Scientist: The target is an acyl carrier protein from Streptosporangiales, possibly just one domain of it: MAEPRLTYEELAEIVARCTGVTVEPAALEPPTVRFEELDVDSLGVLSIVAELERRHRLVLGPDAEDTTTPRELLNLVNDLAANGE

The starting binder is a nanobody, numbered sequentially along its chain: QVQLVETGGGLVQAGGSLRLSCAASGNVRVIIRMGWYRQAPGKQRELVAAITSSGSTNYADSVQGRFTISRDNAKNAVYLQMNSLTPEDTAVYFCNARRAGFVESGGEIDYWGQGTQVTVSS

The two are predicted to dock like this:
Amino acid sequence: MAEPRLTYEELAEIVARCTGVTVEPAALEPPTVRFEELDVDSLGVLSIVAELERRHRLVLGPDAEDTTTPRELLNLVNDLAANGE
Amino acid sequence: QVQLVETGGGLVQAGGSLRLSCAASGNVRVIIRMGWYRQAPGKQRELVAAITSSGSTNYADSVQGRFTISRDNAKNAVYLQMNSLTPEDTAVYFCNARRAGFVESGGEIDYWGQGTQVTVSS
């Protein structure tokens, strides 16, 4: 079940929409870049997680708000999509 | 599918220490929280400690200050250091991993290990 995958382009759009922080998709790709370094705080991460859950019909759970890097969050979403239900 | 393997249980005298280990394998990338629960005979399973992928921890009041949960992200493993043990800590300890899910599938899913016995003698 190969389904639409979250891209860094979409994630950058969601970051901008939810937090007002404009980032290039490429800035989200490094595995060591944290949301905090992009001026996205925990409330911002909460909003991003909620939007991902809405768009992709996921339950990431309250613990997903502790995700510290955009790559980690993107991988979580895409690994769920690839492994289906 | 996620598989959990616990080690480190056993018999220890009151005041002693034990370290439990749990290694996860399989589709570990969707795990968002790991932790330990325990169940004494005739009692309900209760949370002991949990740790998120980012390292945030949560402890039951009864173990706060005595037990420490930690994780090794590279090994997909969590550890429970149990100090100042008392007979009331005697139970089967279960490793738990919680994964994200889909709305249509009922949401989050929990995986459980087989359990390891911890016995604290007086």

How does it sit?

Colleague: All three binding loops take part. In CDR1, R29 forms a salt bridge with target D79, while V30 and I32 rest against target L80 and L76. CDR2 faces the target's acidic D63 and D66. CDR3 runs along target residues 57 to 60, pairing backbone with backbone. All structures and outcomes here are computed, not measured, and judged at the binding interface.

Scientist: Is the predicted effect of V103W on affinity positive, negative, or null?

Colleague: Negative. The binder's V103 lies against target R57 and hydrogen-bonds to its backbone. With tryptophan, no reliable pose emerges. Its bulk may disturb that pairing.

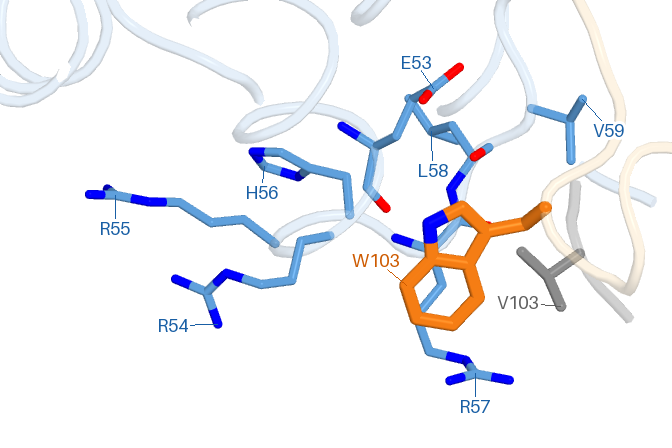
V103W laid onto the earlier pose near target R57, L58 and V59, with the old side chain gray, the new one orange and target residues blue. Throughout, dashed lines are the polar contacts of just the one model drawn; a bond that most other predictions lack is treated as absent in the text.

Scientist: Does S54L/S56Y strengthen or weaken the modelled complex?

Colleague: Weakens it. Both binder serines meet target D66, S56 through a hydrogen bond. The variant cannot be placed confidently. Larger, greasier side chains may suit this acidic spot poorly, though either substitution could be responsible.

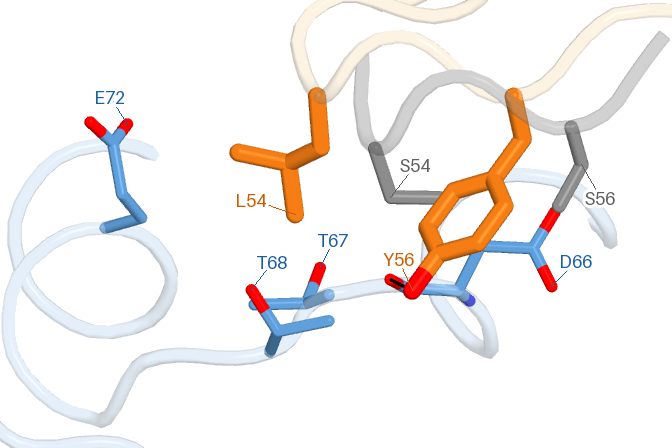
S54L/S56Y near target D66, T67, T68 and E72.

Scientist: Does predicted binding get worse or better with G101A/S105K?

Colleague: Worse, most likely. Binder G101 makes a backbone hydrogen bond with target V59, while S105 only grazes target E85. The variant's pose is uncertain. A methyl group might crowd the paired backbones, but the lysine's share is unknown.

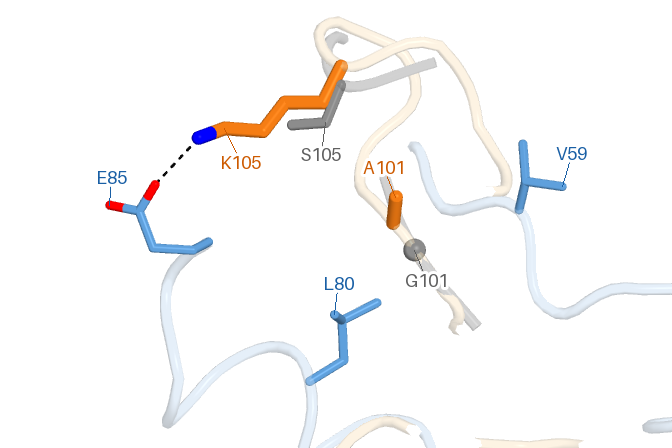
G101A/S105K with target V59, L80 and E85.

Scientist: What is the expected effect of S54G/I109R on affinity?

Colleague: About null. Binder position 54 loosens its contact with target D66, while the binder's T52 picks up contact there. The new arginine only brushes target E85. These shifts may offset each other, and the starting design remains the current lead.

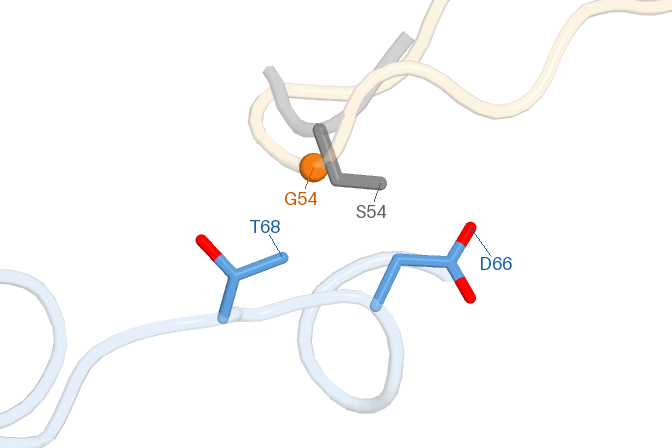
S54G beside target D66 and T68.

Scientist: Does R29L strengthen or weaken the predicted complex?

Colleague: Weakens it. The binder's R29 both leans on target D79 and pairs with its charge. Leucine cannot form that salt bridge, which plausibly explains why no dependable pose is found.

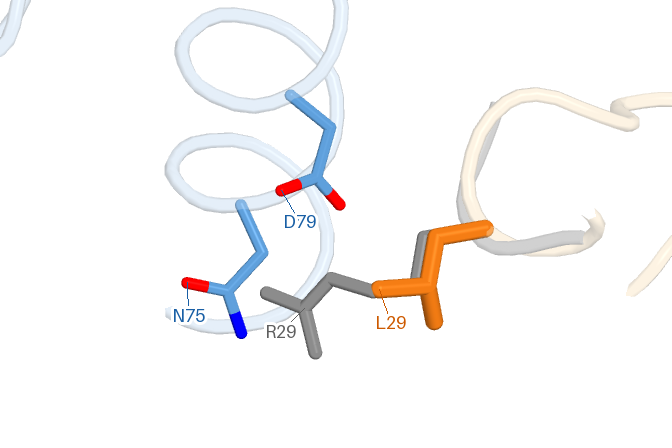
R29L near target N75 and D79.

Scientist: Is binding expected to get worse or better with F102L?

Colleague: Worse, most likely. Binder F102 nestles against target L58, L80 and E85. With leucine, the placement becomes doubtful. It is still hydrophobic, so the ring's size or flat shape probably matters.

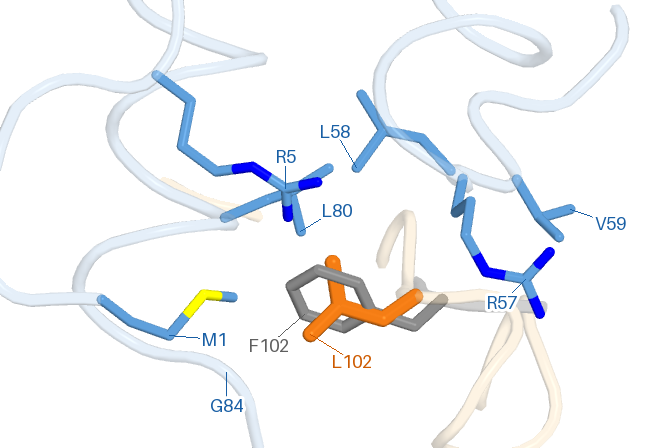
F102L among target R57, L58, V59 and L80.

Scientist: Is the computed effect of E108L on affinity positive, negative, or null?

Colleague: Positive. The binder's E108 sits close to target D63, negative against negative. Leucine removes that pairing and settles onto target V59 and G61, apparently trading repulsion for nonpolar contact. This variant becomes the current lead.

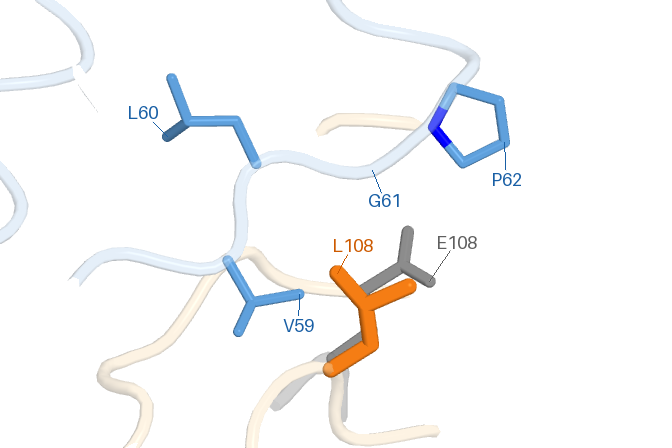
E108L beside target V59, L60, G61 and P62.

Scientist: Does L108T then strengthen or weaken the modelled complex?

Colleague: Weakens it. Binder L108 covers target V59 and G61, whereas threonine yields no trustworthy pose. Threonine is uncharged too, so removing the acid seems only part of leucine's advantage. Its longer nonpolar side chain probably counts as well.

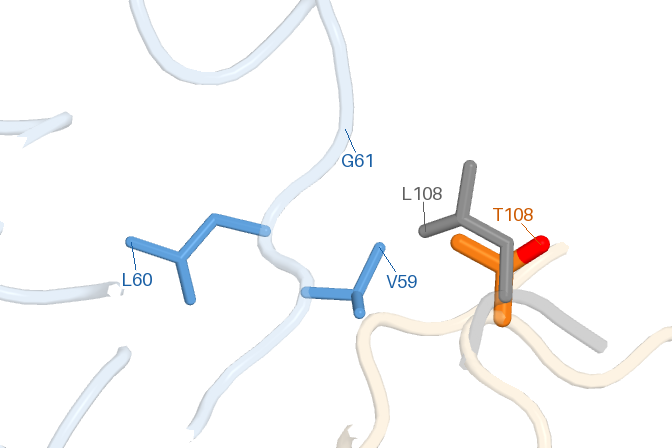
L108T next to target V59, L60 and G61.

Scientist: Does predicted binding get worse or better with T52N/S53R?

Colleague: Better, most likely. Binder T52 simply rests on target D63. Asparagine keeps that contact and hydrogen-bonds to both D63 and D66, a good use of its amide. Binder S53 hardly reaches target E72, whereas arginine stretches over target L76 and brings positive charge to an acidic region. Their contributions cannot be separated here, and both join the current lead.

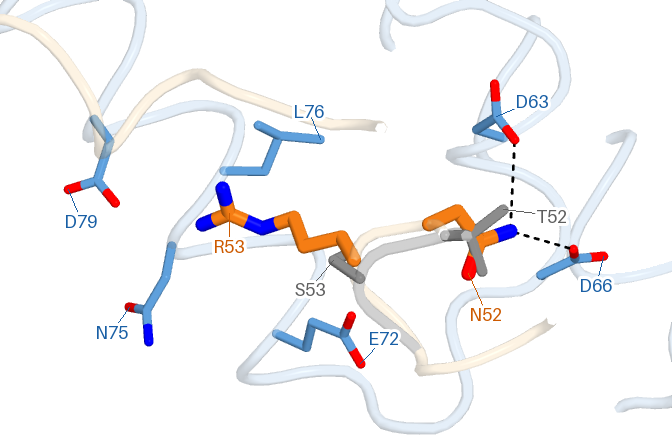
T52N/S53R with target D63, D66, E72, L76 and D79.

Scientist: What effect is I32Q predicted to have on affinity?

Colleague: A negative one. Like isoleucine, glutamine touches target L76, and it adds a hydrogen bond to the backbone of target L60. But binder N52 loses its bond to target D63, and binder S54 its contact with D66. The new bond seems not to repay that disturbance of CDR2.

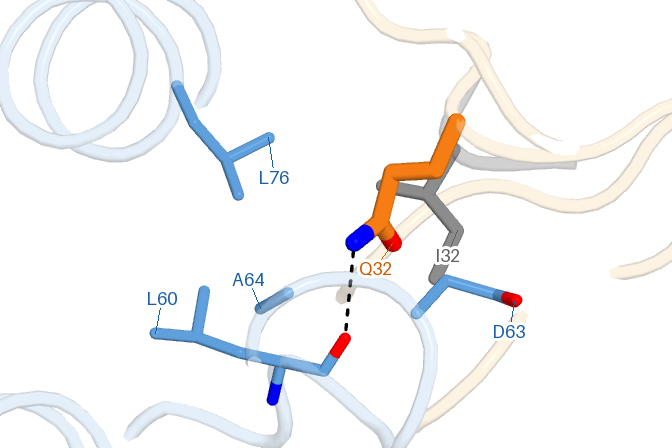
I32Q among target L60, D63, A64 and L76.

Scientist: Does R53D strengthen or weaken the computed complex?

Colleague: Weakens it greatly. The binder's R53 lies across target L76, and aspartate gives no credible pose. It is much shorter and would put negative charge near target E72 and D79, so repulsion is a likely reason.

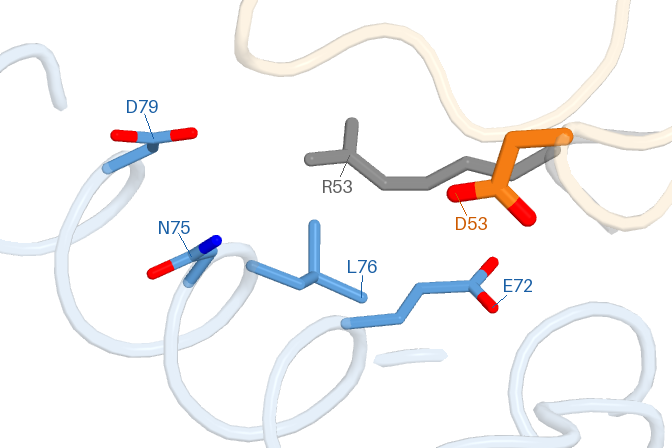
R53D laid onto the earlier pose, near target E72, N75, L76 and D79.

Scientist: Is binding expected to get worse or better with V30I/I32Y?

Colleague: Far worse, most likely. Binder V30 contacts target D79 and L80, and binder I32 contacts L76. With both enlarged, the nanobody has no convincing placement. Crowding against that helix is plausible, but neither substitution can be singled out.

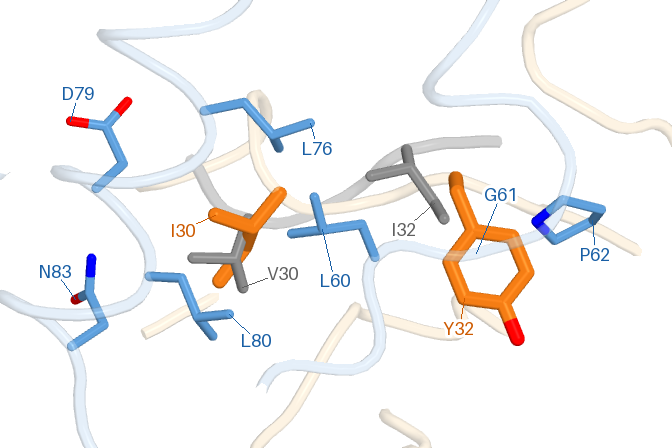
V30I/I32Y near target L60, L76, D79 and L80.

Scientist: Is the predicted effect of V30G on affinity positive, negative, or null?

Colleague: Positive. Glycine gives up valine's packing on target D79 and L80, keeping just a faint touch of L80. Elsewhere, binder S54 gains a hydrogen bond to target E72, and binder A100 and V103 reach target L80 and L58, respectively. Removing the side chain may let the other loops settle closer. The current lead now includes V30G.

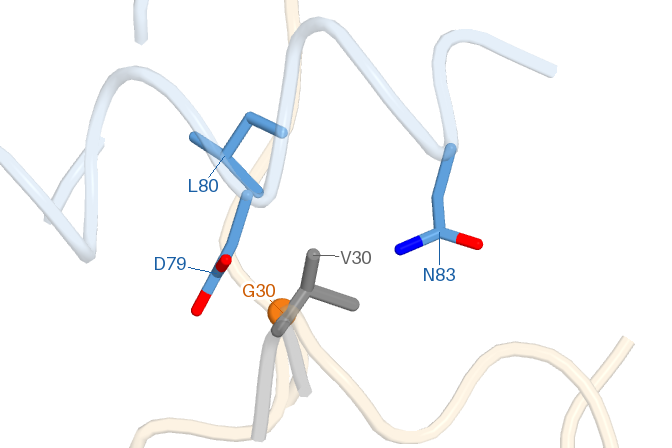
V30G beside target D79, L80 and N83.

Scientist: Does N27G/R53G strengthen or weaken the modelled complex?

Colleague: Weakens it. In the current lead, R53 forms a salt bridge with target D79 as well as covering L76. Glycine does neither. Binder position 27 loses only a marginal contact with target N83. New contacts from binder R29 to N83 and I32 to target D63 do not compensate. I suspect the missing arginine, though this step doesn't isolate it.

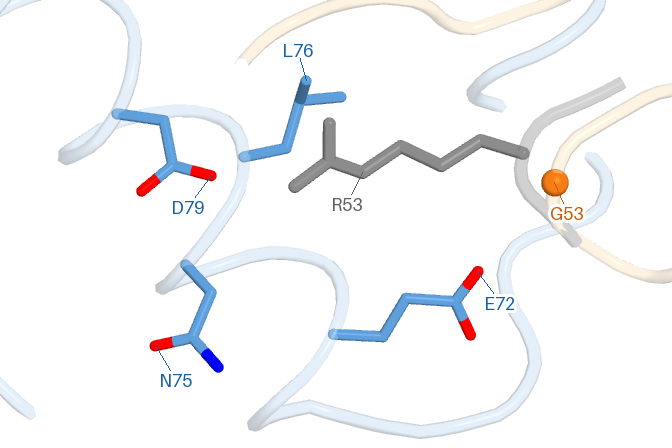
R53G near target E72, N75, L76 and D79.

Scientist: Does predicted binding get worse or better with R53S/V103P?

Colleague: Worse, most likely. Serine at binder position 53 loses the hold on target L76 and D79. Proline at 103 keeps valine's contacts with target R57 and L58 and adds V59, but it has no backbone NH, and the hydrogen bond to R57 disappears. Either loss could account for the result.

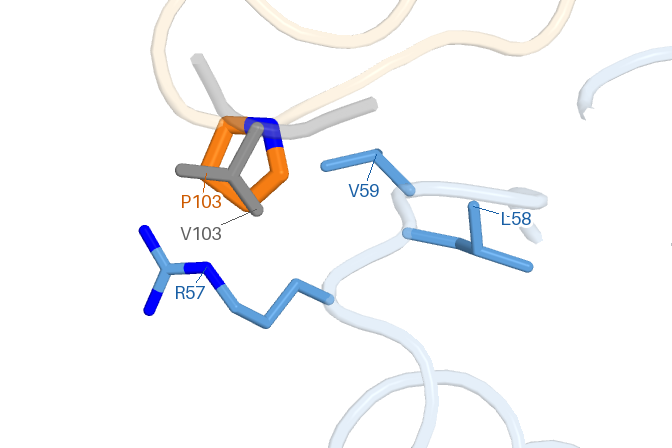
V103P against target R57, L58 and V59.

Scientist: What is the expected effect of I32T/R53L on affinity?

Colleague: Negative. Both new side chains still touch target L76, but the salt bridge from position 53 to target D79 is gone. Binder N52 also loses its bond to target D63, and S54 lets go of target D66 and E72. Binder F102 gains contact with target E85. Touching L76 seems insufficient, although the blame cannot be divided.

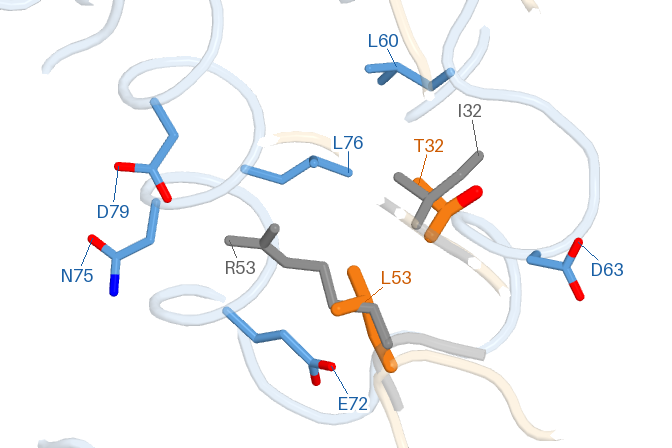
I32T/R53L with target L60, D63, E72, L76 and D79.

Scientist: Does S54E/E104Y strengthen or weaken the predicted complex?

Colleague: Weakens it. Binder position 54 trades its hydrogen bonds with target D66 and E72 for new ones with T68 and T69, and binder R33 and R53 gain salt bridges with target D63 and E72, respectively. However, binder N52 loses its grip on D63 and D66. Tyrosine at 104 also gives up the salt bridge to target R57 and finds no steady contact. Those losses appear to outweigh the gains.

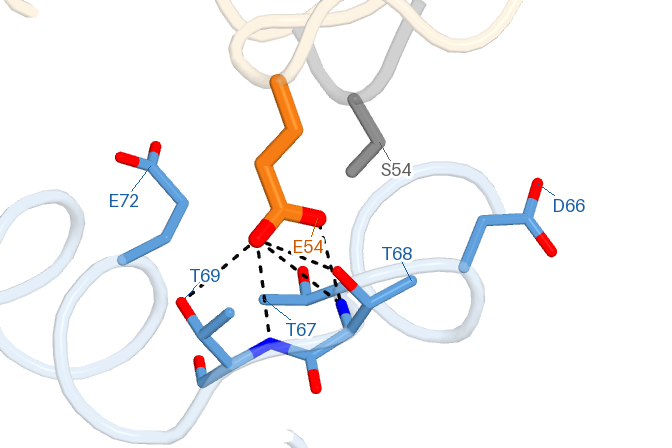
S54E among target D66, T67, T68, T69 and E72.

Scientist: Is binding expected to get worse or better with S54Q?

Colleague: Worse, most likely. Binder S54 hydrogen-bonds to target E72 and the backbone of D66. Glutamine touches target D66 and T67 but makes neither bond, and binder S56 loses its own bond to D66. This position seems to favor a small residue, consistent with glycine being tolerated in an earlier pair.

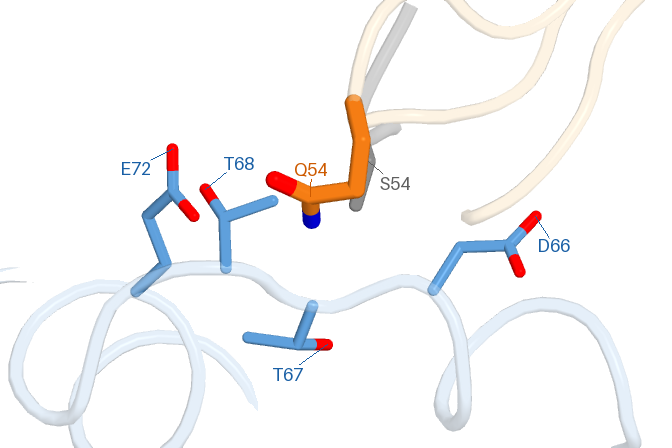
S54Q near target D66, T67, T68 and E72.

Scientist: Which design comes out best overall?

Colleague: The one carrying V30G/T52N/S53R/E108L: QVQLVETGGGLVQAGGSLRLSCAASGNVRGIIRMGWYRQAPGKQRELVAAINRSGSTNYADSVQGRFTISRDNAKNAVYLQMNSLTPEDTAVYFCNARRAGFVESGGLIDYWGQGTQVTVSS

It is predicted to bind far better than the starting design, with moderate confidence in the modelled interface.

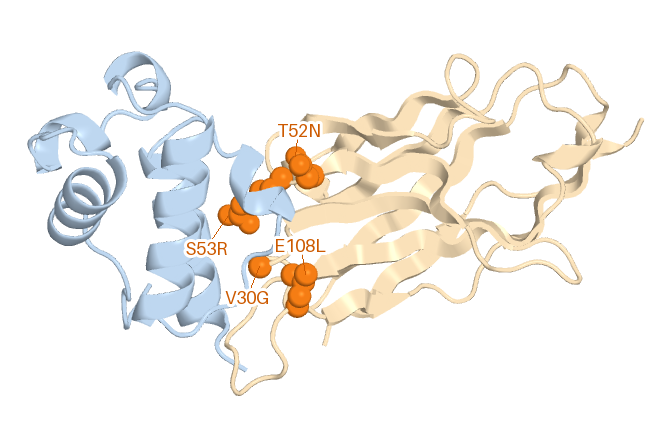
The whole final complex, with the target pale blue, the binder pale orange and side chains that differ from the start as orange spheres.

Scientist: So what does this target want from a binder?

Colleague: The predictions favor positive and polar groups facing its acids: binder R29 and R53 at target D79, and compact hydrogen-bonding residues, N52, S54 and S56, around target D63, D66 and E72.

Its nonpolar surface favors well-fitted hydrophobic side chains: binder I32 on target L76, aromatic F102 on L58 and L80, and L108 on V59 and G61. Binder G101 and V103 pair with the backbone of target V59 and R57, while binder E104 meets R57's positive charge. At binder position 30, glycine does best, apparently by leaving room.

The predictions discourage acids at binder positions 53 and 108, added bulk at 54 and 103, smaller side chains at 102 and 108, and any new contact that costs CDR2 its hydrogen bonds.